What is the target? It is a uracil-DNA glycosylase from Roseobacteraceae, a member of a family of DNA-repair enzymes that remove uracil from DNA. The chain used here may be one domain of the protein.

Target sequence: MTLEDYTNILRNKTGQPVPDFDPDGPLSDAEYLVVLLRPGQRGAGQTNILSPTKNDDQTARNMRELFTDAGWEMDRILFSNICPYPDPAGGNAKPTSEEIRLGTAYLRRLITLLPKLKAVALMGLDAQKAAPELKNLGVKVVCTYHPSPLVKANKSKYETIVPNLAAILERK

Where does the binder sit? The site combines a strand (K140 to T144), the loop before it (K135 to V139), and helices on either side, including L125 to P132 and N164 to I168. It mixes greasy patches with exposed backbone and positive charge. The binder is a 69-residue miniprotein whose strand 4 pairs with the target strand, while its helix 2 lies near L125, Q128 and P132.

Starting binder: MELKVSENETIRIEYDPELKVIIIYVKNGKGTTTEFVFPEAALNDPDYLEAMRDLISSIIEDGLEEEKQ

The two are predicted to dock like this:
């Protein structure tokens, strides 16, 4: 099963516009998986691509800065969301408990498609609800704040993101 | 701090003062260790304290269910 097949299964199960993984990204060769909340209406919801380099929303700009500063190689990162589709009402609503439960179940399946995976970043509390599903992977899991503009306005939280991500690289 | 969940399953919690992170090590029955890394600031954030508690509770519950089998 390819990542394209995975995306199509999600589209069929949800009836929702699930964005593609970046075709110029690492795909199944990913060494890192980053899990955010849900596609934004302007970013991946508009481009239909999960990529901070191909999207121009504020969260995507924050992601580019944070992961570059943390020393993560962008071309080895697969970007995803705990809820795989934009808010169906056209807004910015947080995912429902059902949407998170669905996304958590499918996250387990996604990880089986990433044989080179070394680390996962769960960014924000809703993505972190999936943490128990990762307990048997033998990888490093970073649980940190979401890179949203709202979190950025809180310097004490936002400033912890880069060191926390970088700690993955410093640990043996 | 180390907690045995079952015969071969443990949870260990450490603080790394150089990296300023909290690390939750989860060793499963096959000896595989998964690391969960949280920022030090999470200790002062009630929502992140809850996330760490929920992670630990879920691991303990899974271990207890496995022993019933």
């Amino acid at each position: 099963m390819t990542l394209e097949d995975y995306t199509n299964i999600l589209r069929n199960k949800t009836g929702q516009p699930v964005p593609d993984f970046d075709p110029d990204g690492p795909l199944s060769d990913a060494e890192y998986l980053v899990v955010l909340l849900r596609p934004g209406q302007r970013g991946a919801g508009q481009t239909n691509i999960l990529s901070p380099t191909k999207n121009d929303d504020q969260t995507a700009r924050n992601m580019r800065e944070l992961f570059t500063d943390a020393g993560w190689e962008m071309d080895r990162i697969l970007f995803s969301n705990i809820c795989p589709y934009p808010d169906p009402a056209g807004g910015n609503a947080k995912p429902t408990s059902e949407e998170i439960r669905l996304g958590t179940a499918y996250l387990r399946r996604l990880i089986t498609l990433l044989p080179k995976l070394k680390a996962v970043a769960l960014m924000g509390l809703d993505a972190q609800k999936a943490a128990p599903e990762l307990k048997n992977l033998g990888v490093k899991v970073v649980c940190t704040y979401h890179p949203s503009p709202l979190v950025k306005a809180n310097k004490s939280k936002y400033e912890t993101i880069v060191p926390n991500l970088a700690a993955i690289l410093e640990r043996k | 701090m180390e907690l045995k969940v079952s015969e071969n399953e443990t949870i260990r919690i450490e603080y790394d003062p150089e990296l300023k992170v909290i690390i939750i090590y989860v060793k499963n029955g096959k000896g595989t260790t998964t690391e969960f890394v949280f920022p030090e600031a999470a200790l002062n954030d009630p929502d992140y304290l809850e996330a760490m508690r929920d992670l630990i509770s879920s691991i303990i519950e899974d271990g207890l269910e496995e022993e019933k089998q």

How are mutants judged? Each is compared with the parent, the best design so far, and replaces it only if it ranks higher. All structures and outcomes here are computed by a prediction model; no experiment has confirmed any of them.

Problem: The first mutant carries F to Y at position 36 and Y to K at position 48. In the parent, binder F36 on strand 4 packs against target A131, L134, K135 and V141. Binder Y48 on helix 2 covers L125, Q128, T144 and Y145, and hydrogen-bonds to Q128 and the T144 backbone. Is this pair an upgrade?
Solution: No, a large downgrade is predicted, and the parent stays. The model settles on no reliable placement, so new contacts cannot be read. Possibly the added hydroxyl suits the greasy pocket poorly, while lysine gives up an aromatic ring; the pair is not separated.

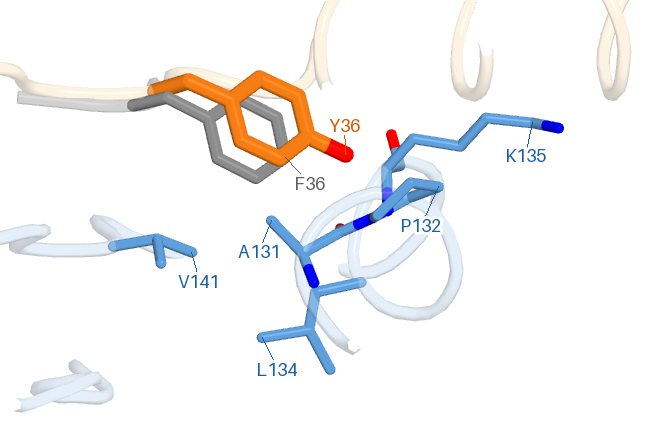
The F to Y substitution at position 36, old side chain gray and new one orange, laid onto the earlier design's pose with target A131, P132, L134, K135 and V141 in blue. These views use one predicted model apiece and draw its polar contacts as dashes; the text counts only contacts that most of the models share.

Problem: The next mutant has T to I at position 34 and P to L at position 39, both on strand 4. The side chain of binder T34 hydrogen-bonds to the target backbone at K135, L137 and G138; binder P39 rests on N164. Weaker or stronger: the binder with both substitutions?
Solution: Much weaker, by prediction, so the parent is kept. Again the pose is too uncertain to give new contacts. One plausible factor is that isoleucine cannot make threonine's side-chain hydrogen bonds.

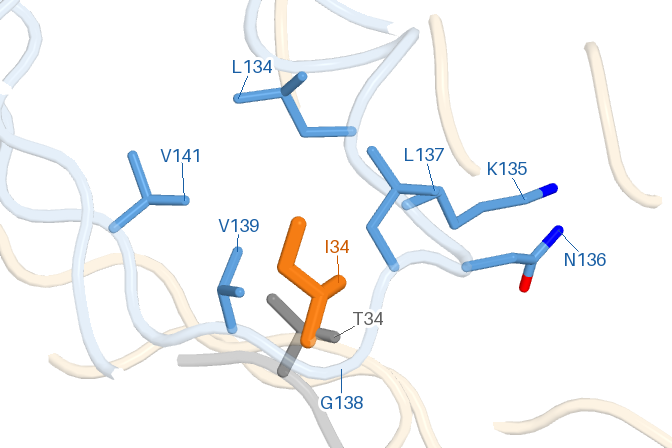
The T to I substitution at position 34, near target L134, K135, N136, L137, G138, V139 and V141.

Problem: Here T becomes N at position 33 and F becomes P at position 38. On strand 4, binder T33 only brushes target G138 and V139, while F38 packs on C143. Does the pair improve binding, or is it a liability?
Solution: It is modelled as a serious liability, and the parent remains. No dependable pose emerges. Proline fits poorly within a strand, which may contribute, though N33 changes at the same time.

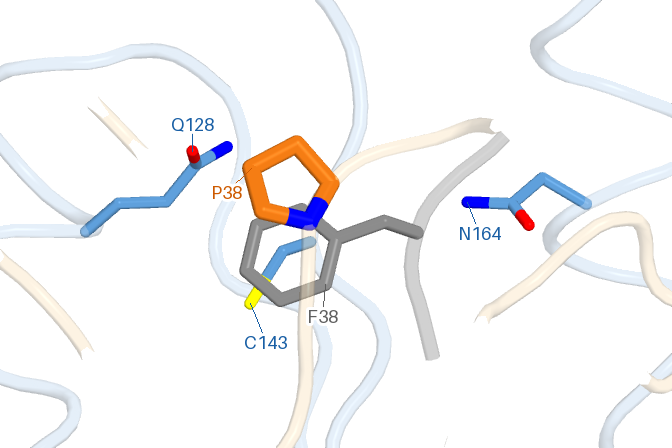
The F to P substitution at position 38, laid onto the earlier design's pose beside target Q128, C143 and N164.

Problem: This mutant combines F to V at position 36 with A to F at position 41. Binder F36 fills the space by A131, L134, K135 and V141; A41, on helix 1, makes only slight contact with target Y145 and T160. Would you please say where the variant stands relative to the parent in terms of binding the target?
Solution: Far behind it, the model predicts, so nothing is carried forward. The placement is unreliable. Valine is smaller than phenylalanine and has no ring, so it probably fills the pocket less well, but F41 may also matter.

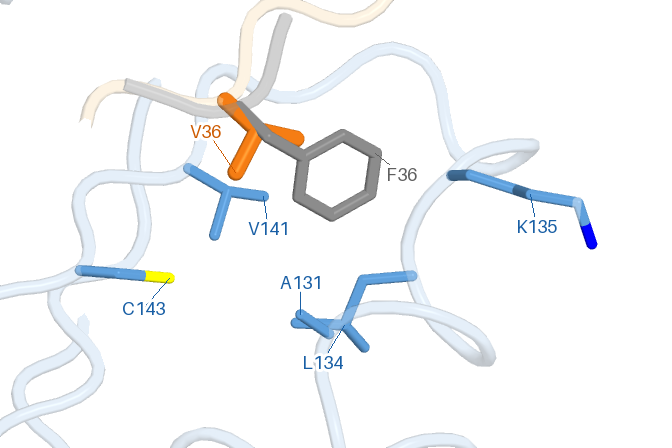
The F to V substitution at position 36, with target A131, L134, K135, V141 and C143.

Problem: Now D becomes K at position 16 and D becomes W at position 62. Binder D16, on strand 2, grazes target R171. Binder D62, on helix 2, forms a salt bridge with K135. Is this pair an upgrade?
Solution: Yes, a predicted upgrade, and this mutant becomes the parent. W62 packs on P132, E133 and K135, while K16 has no lasting target contact. Binder E9 gains a salt bridge with K135. The broad tryptophan surface may explain the gain, although the two substitutions are not tested apart.

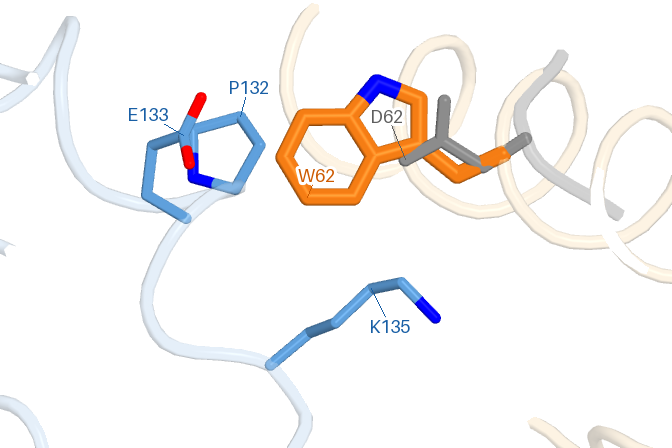
The D to W substitution at position 62, beside target P132, E133 and K135.

Problem: On the new parent, F becomes I at position 36 and F becomes Y at position 38. Binder F36 packs on A131, K135 and V141; F38 packs on C143. Weaker or stronger: the binder with these two?
Solution: Much weaker in the computed ranking; the parent holds. I36 reaches only V141, while Y38 keeps C143. Binder T34 loses its bond to the L137 backbone, and E35 loses backbone pairing with V139. Isoleucine's smaller, non-aromatic side chain likely leaves the pocket underfilled.

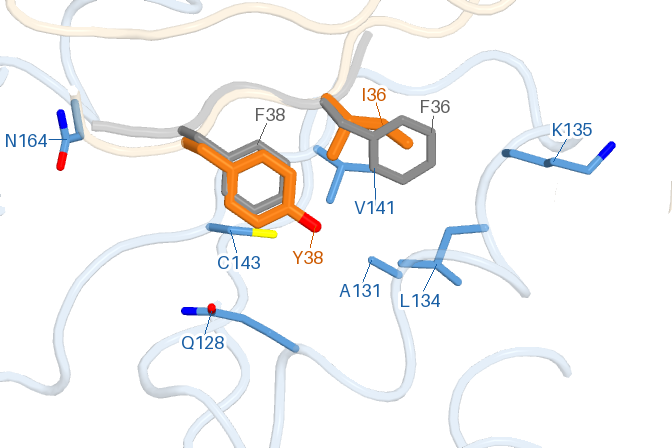
The F to I substitution at position 36 and F to Y at position 38, with target Q128, A131, L134, K135, V141, C143 and N164.

Problem: The next mutant swaps E to K at position 9 and E to K at position 35. Binder E9, on strand 2, has a salt bridge with target K135. Binder E35, on strand 4, pairs through its backbone with V139 and V141 and packs on K140. Does this improve binding, or is it a liability?
Solution: A severe liability, according to the prediction, so the parent is unchanged. K9 loses its target contact. K35 keeps the backbone pairing but sits close to K140, where like charges should repel. Either substitution could be responsible.

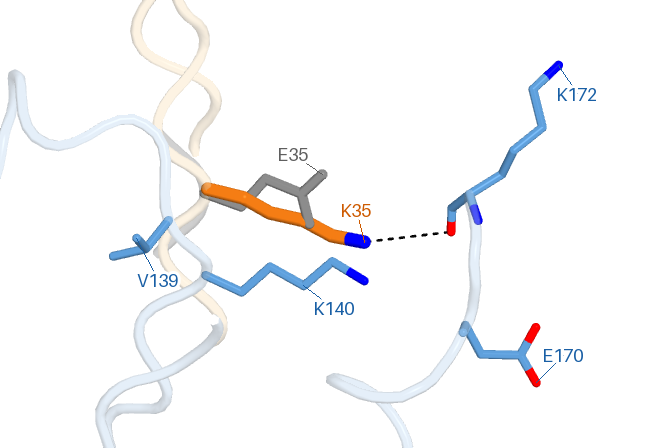
The E to K substitution at position 35, near target V139, K140, E170 and K172.

Problem: This time A becomes I at position 41 and E becomes R at position 66. Binder A41 barely meets Y145 and T160; E66, on helix 2, has a salt bridge with K135. Where does the variant stand relative to the parent in terms of binding the target?
Solution: About level with it, as modelled, and the parent is retained. I41 packs on Y145, K157 and T160, but R66 has no lasting contact, and E9 also loses its salt bridge with K135. The added greasy contact may offset the lost charge pairs.

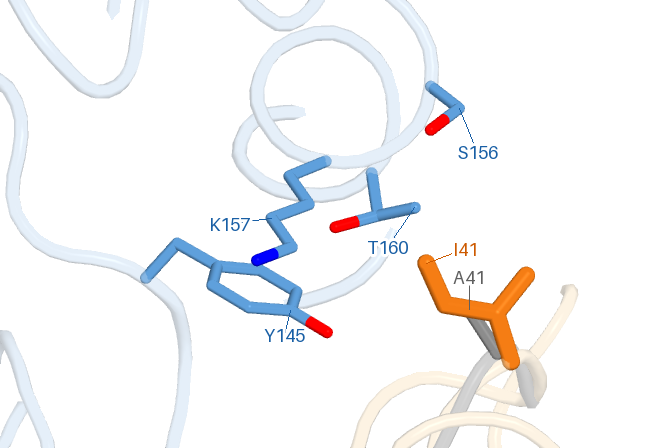
The A to I substitution at position 41, with target Y145, S156, K157 and T160.

Problem: Consider N to S at position 28 and I to L at position 59. Binder N28, on strand 3, hydrogen-bonds to target N136; I59, on helix 2, only skims K135. Is the pair an upgrade?
Solution: No, more of a predicted sidegrade, and the parent stays. S28 scarcely reaches N136, while L59 packs on K135. Serine's shorter side chain probably explains the lost bond, and the new packing may compensate.

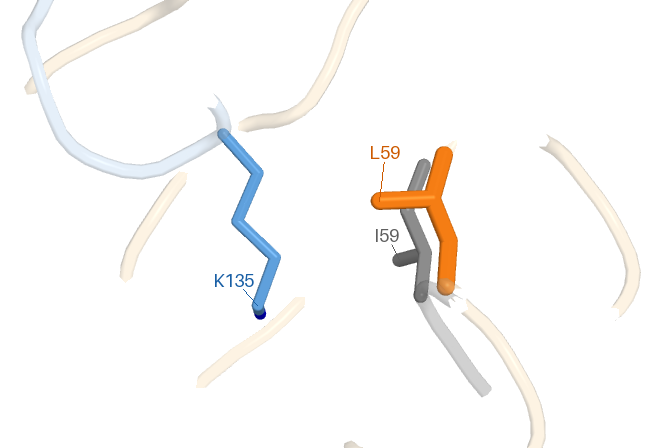
The I to L substitution at position 59, beside target K135.

Problem: Here Y becomes G at position 48 and E becomes S at position 66. Binder Y48 packs on L125, Q128, T144 and Y145 and hydrogen-bonds to Q128 and the T144 backbone; E66 pairs with K135. Weaker or stronger: the binder with both?
Solution: Weaker, the model expects, so the parent is kept. Neither new residue holds a target contact. Binder D45 gains a salt bridge with K157, and A51 packs on Q128. Glycine has no side chain to replace tyrosine's contacts, a likely part of the loss.

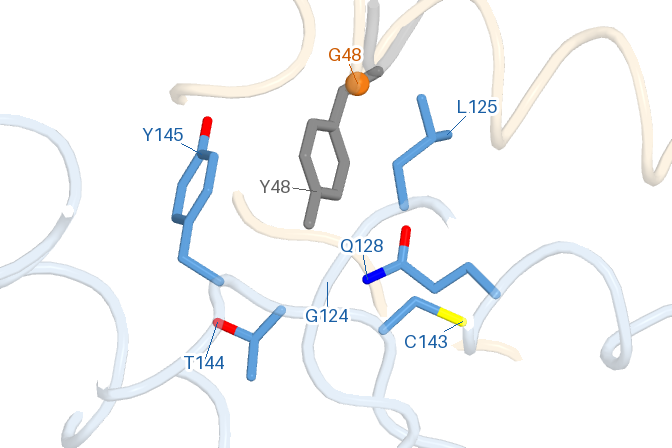
The Y to G substitution at position 48, with target G124, L125, Q128, C143, T144 and Y145.

Problem: Two strand 3 substitutions follow: V to A at position 21 and V to Q at position 26. Binder V21 packs on target N164 and A167; V26 hardly meets K135. Do they improve binding, or are they a liability?
Solution: They are predicted to improve binding, and this mutant becomes the parent. Q26 packs on N136 and hydrogen-bonds to its side chain and backbone. A21 keeps only light contact with N164, but binder L19 gains a backbone bond to N164, and K20 packs on T160 and P163. Glutamine's polarity suits N136, though the gain belongs to the pair.

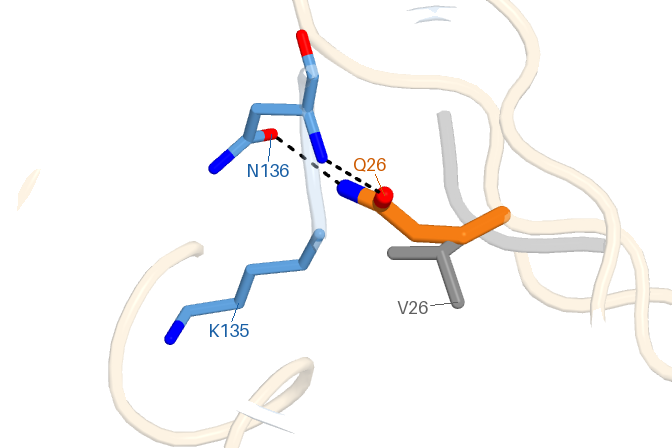
The V to Q substitution at position 26, near target K135 and N136.

Problem: On this parent, E becomes Q at position 35 and L becomes I at position 55. Binder E35 pairs through its backbone with V139 and V141 and packs on K140; L55, on helix 2, lightly touches A131 and P132. Where does the variant stand relative to the parent?
Solution: Roughly level, by prediction, with the parent retained. Q35 keeps every one of those contacts, and I55 packs on A131 and P132. Glutamine is similar in size to glutamate and adds no positive charge, which may be why it is tolerated.

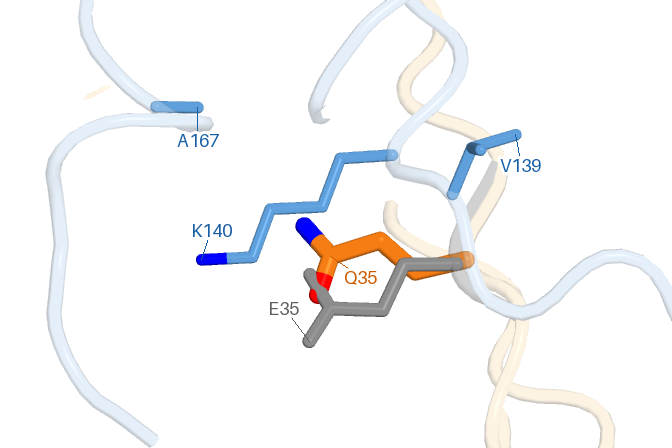
The E to Q substitution at position 35, with target V139, K140 and A167.

Problem: This mutant has T to F at position 34 and D to V at position 54. Binder T34 packs on V139, and its side chain hydrogen-bonds to the backbone of N136, L137 and G138. D54, on helix 2, grazes P132. Is it an upgrade?
Solution: No, a steep downgrade is computed, and the parent stands. F34 barely meets K135, V54 still only grazes P132, and binder Q26 loses its contacts with N136. Phenylalanine is bulky and cannot replace threonine's hydrogen bonds, a probable cause.

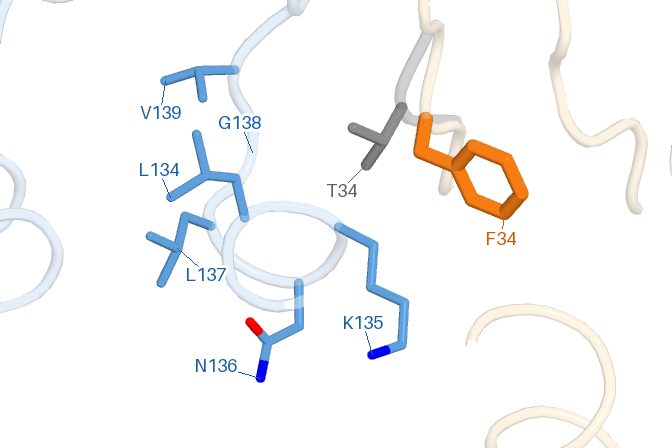
The T to F substitution at position 34, with target L134, K135, N136, L137, G138 and V139.

Problem: Next come F to I at position 38 and W to L at position 62. Binder F38 packs on C143; W62 packs on K135 and N136. Weaker or stronger: the binder with these?
Solution: Weaker, in the model's estimate, so the parent continues. I38 keeps C143, but L62 keeps only K135, and Q26 no longer packs on N136. Leucine's smaller, non-aromatic surface may cover less of the loop, though I38 may share the blame.

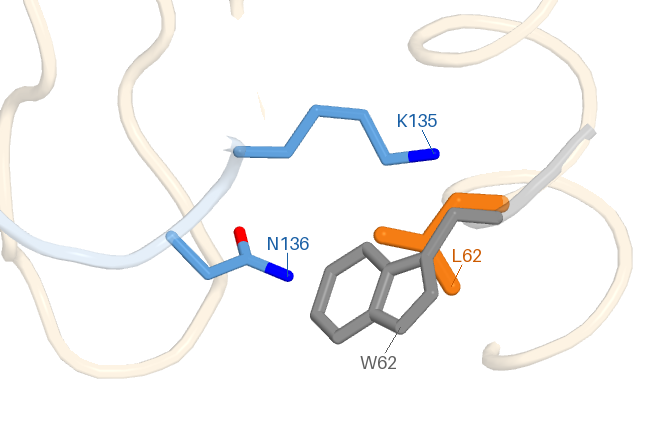
The W to L substitution at position 62, beside target K135 and N136.

Problem: Now V becomes M at position 37 and Y becomes F at position 48. Binder V37 pairs through its backbone with V141 and C143 and packs on V142, N164 and A167. Y48 packs on L125, Q128 and Y145 and hydrogen-bonds to Q128 and the T144 backbone. Does this improve binding, or is it a liability?
Solution: It is a predicted liability, and the parent remains. M37 keeps the pairing and reaches I168 and R171, but L19 loses its bond to N164 and K20 its packing. F48 still packs on Q128 and Y145, yet without a hydroxyl it cannot make tyrosine's hydrogen bonds, a plausible contributor.

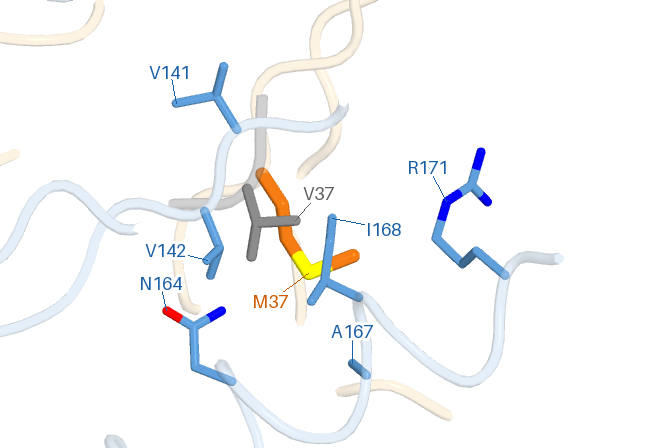
The V to M substitution at position 37, with target V141, V142, N164, A167, I168 and R171.

Problem: Here F becomes M at position 36 and F becomes W at position 38. Binder F36 packs on A131, L134, K135 and V141; F38 packs on C143. Where does the variant stand relative to the parent?
Solution: Far behind, by prediction, so the parent is unchanged. M36 keeps K135 and V141 but loses A131 and L134; W38 keeps C143. Q26 and T34 each lose a hydrogen bond to the target backbone. Methionine has no ring to fill the pocket, which may matter, but W38 is not excluded.

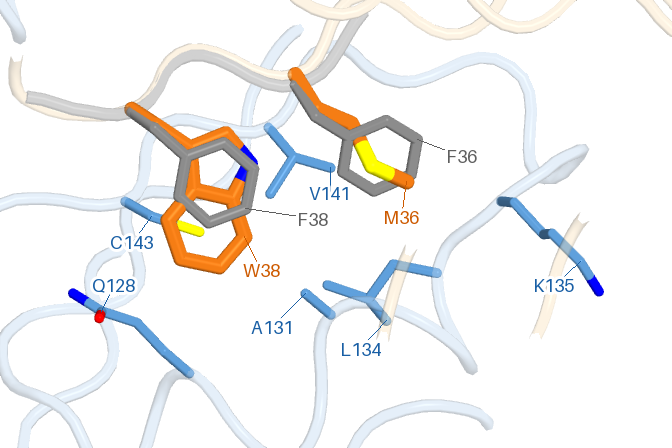
The F to M substitution at position 36 and F to W at position 38, with target Q128, A131, L134, K135, V141 and C143.

Problem: Consider Q to T at position 26 and W to T at position 62. Binder Q26 packs on N136 and hydrogen-bonds to its side chain and backbone; W62 packs on K135 and N136. Is this an upgrade?
Solution: No, a predicted downgrade, and the parent is kept. T26 only brushes K135, T62 retains K135 alone, and binder N28 loses its bond to N136. E9 regains a salt bridge with K135. Threonine is smaller than either residue it replaces, which probably costs contact with N136.

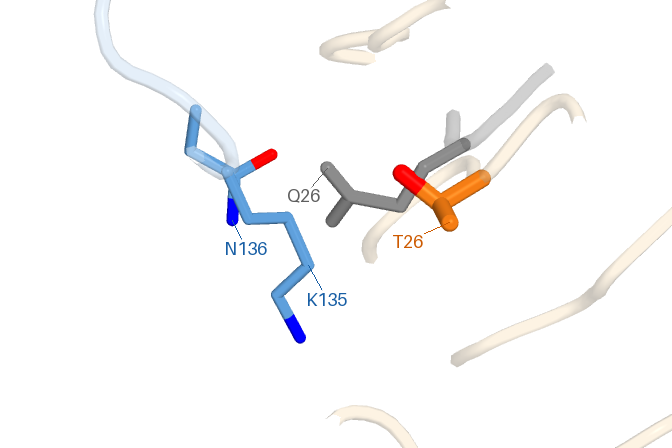
The Q to T substitution at position 26, near target K135 and N136.

Which design is best overall? It is the parent carrying K16, A21, Q26 and W62, ranked far better than the starting binder by the model.

Best binder: MELKVSENETIRIEYKPELKAIIIYQKNGKGTTTEFVFPEAALNDPDYLEAMRDLISSIIEWGLEEEKQ

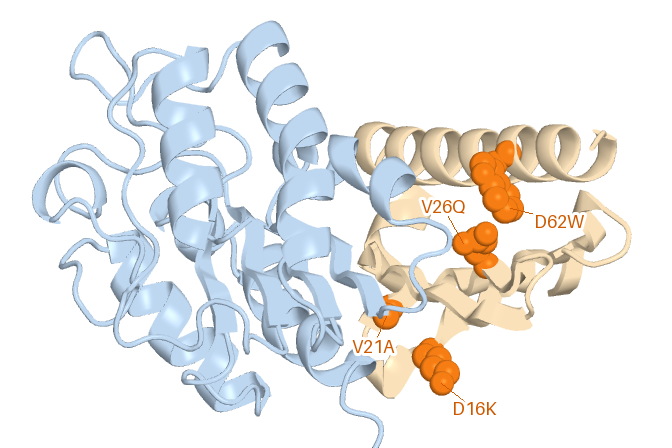
The whole complex, target pale blue and binder pale orange, with the side chains that differ from the start shown as orange spheres.

What does this target want from a binder? The predictions favor phenylalanine at position 36, against A131, L134, K135 and V141: Y, V, I and M all rank far worse, though always alongside another substitution. Position 34 favors a small side chain that can hydrogen-bond to the loop backbone, as T does and I and F do not. Position 48 favors tyrosine, which combines a ring with a hydroxyl; K, G and F all fall behind in paired tests.

Around N136 and K135, the predictions favor glutamine at position 26 and a broad tryptophan at position 62, but their separate shares are unknown. Phenylalanine at position 38 is also favored, with less certainty, because its replacements keep C143 and always come with another substitution. Position 35 accepts E or Q while its backbone pairs with the target strand; lysine there, close to K140, is best avoided. Positions 28, 41, 55, 59 and 66 look more forgiving in the combinations tried.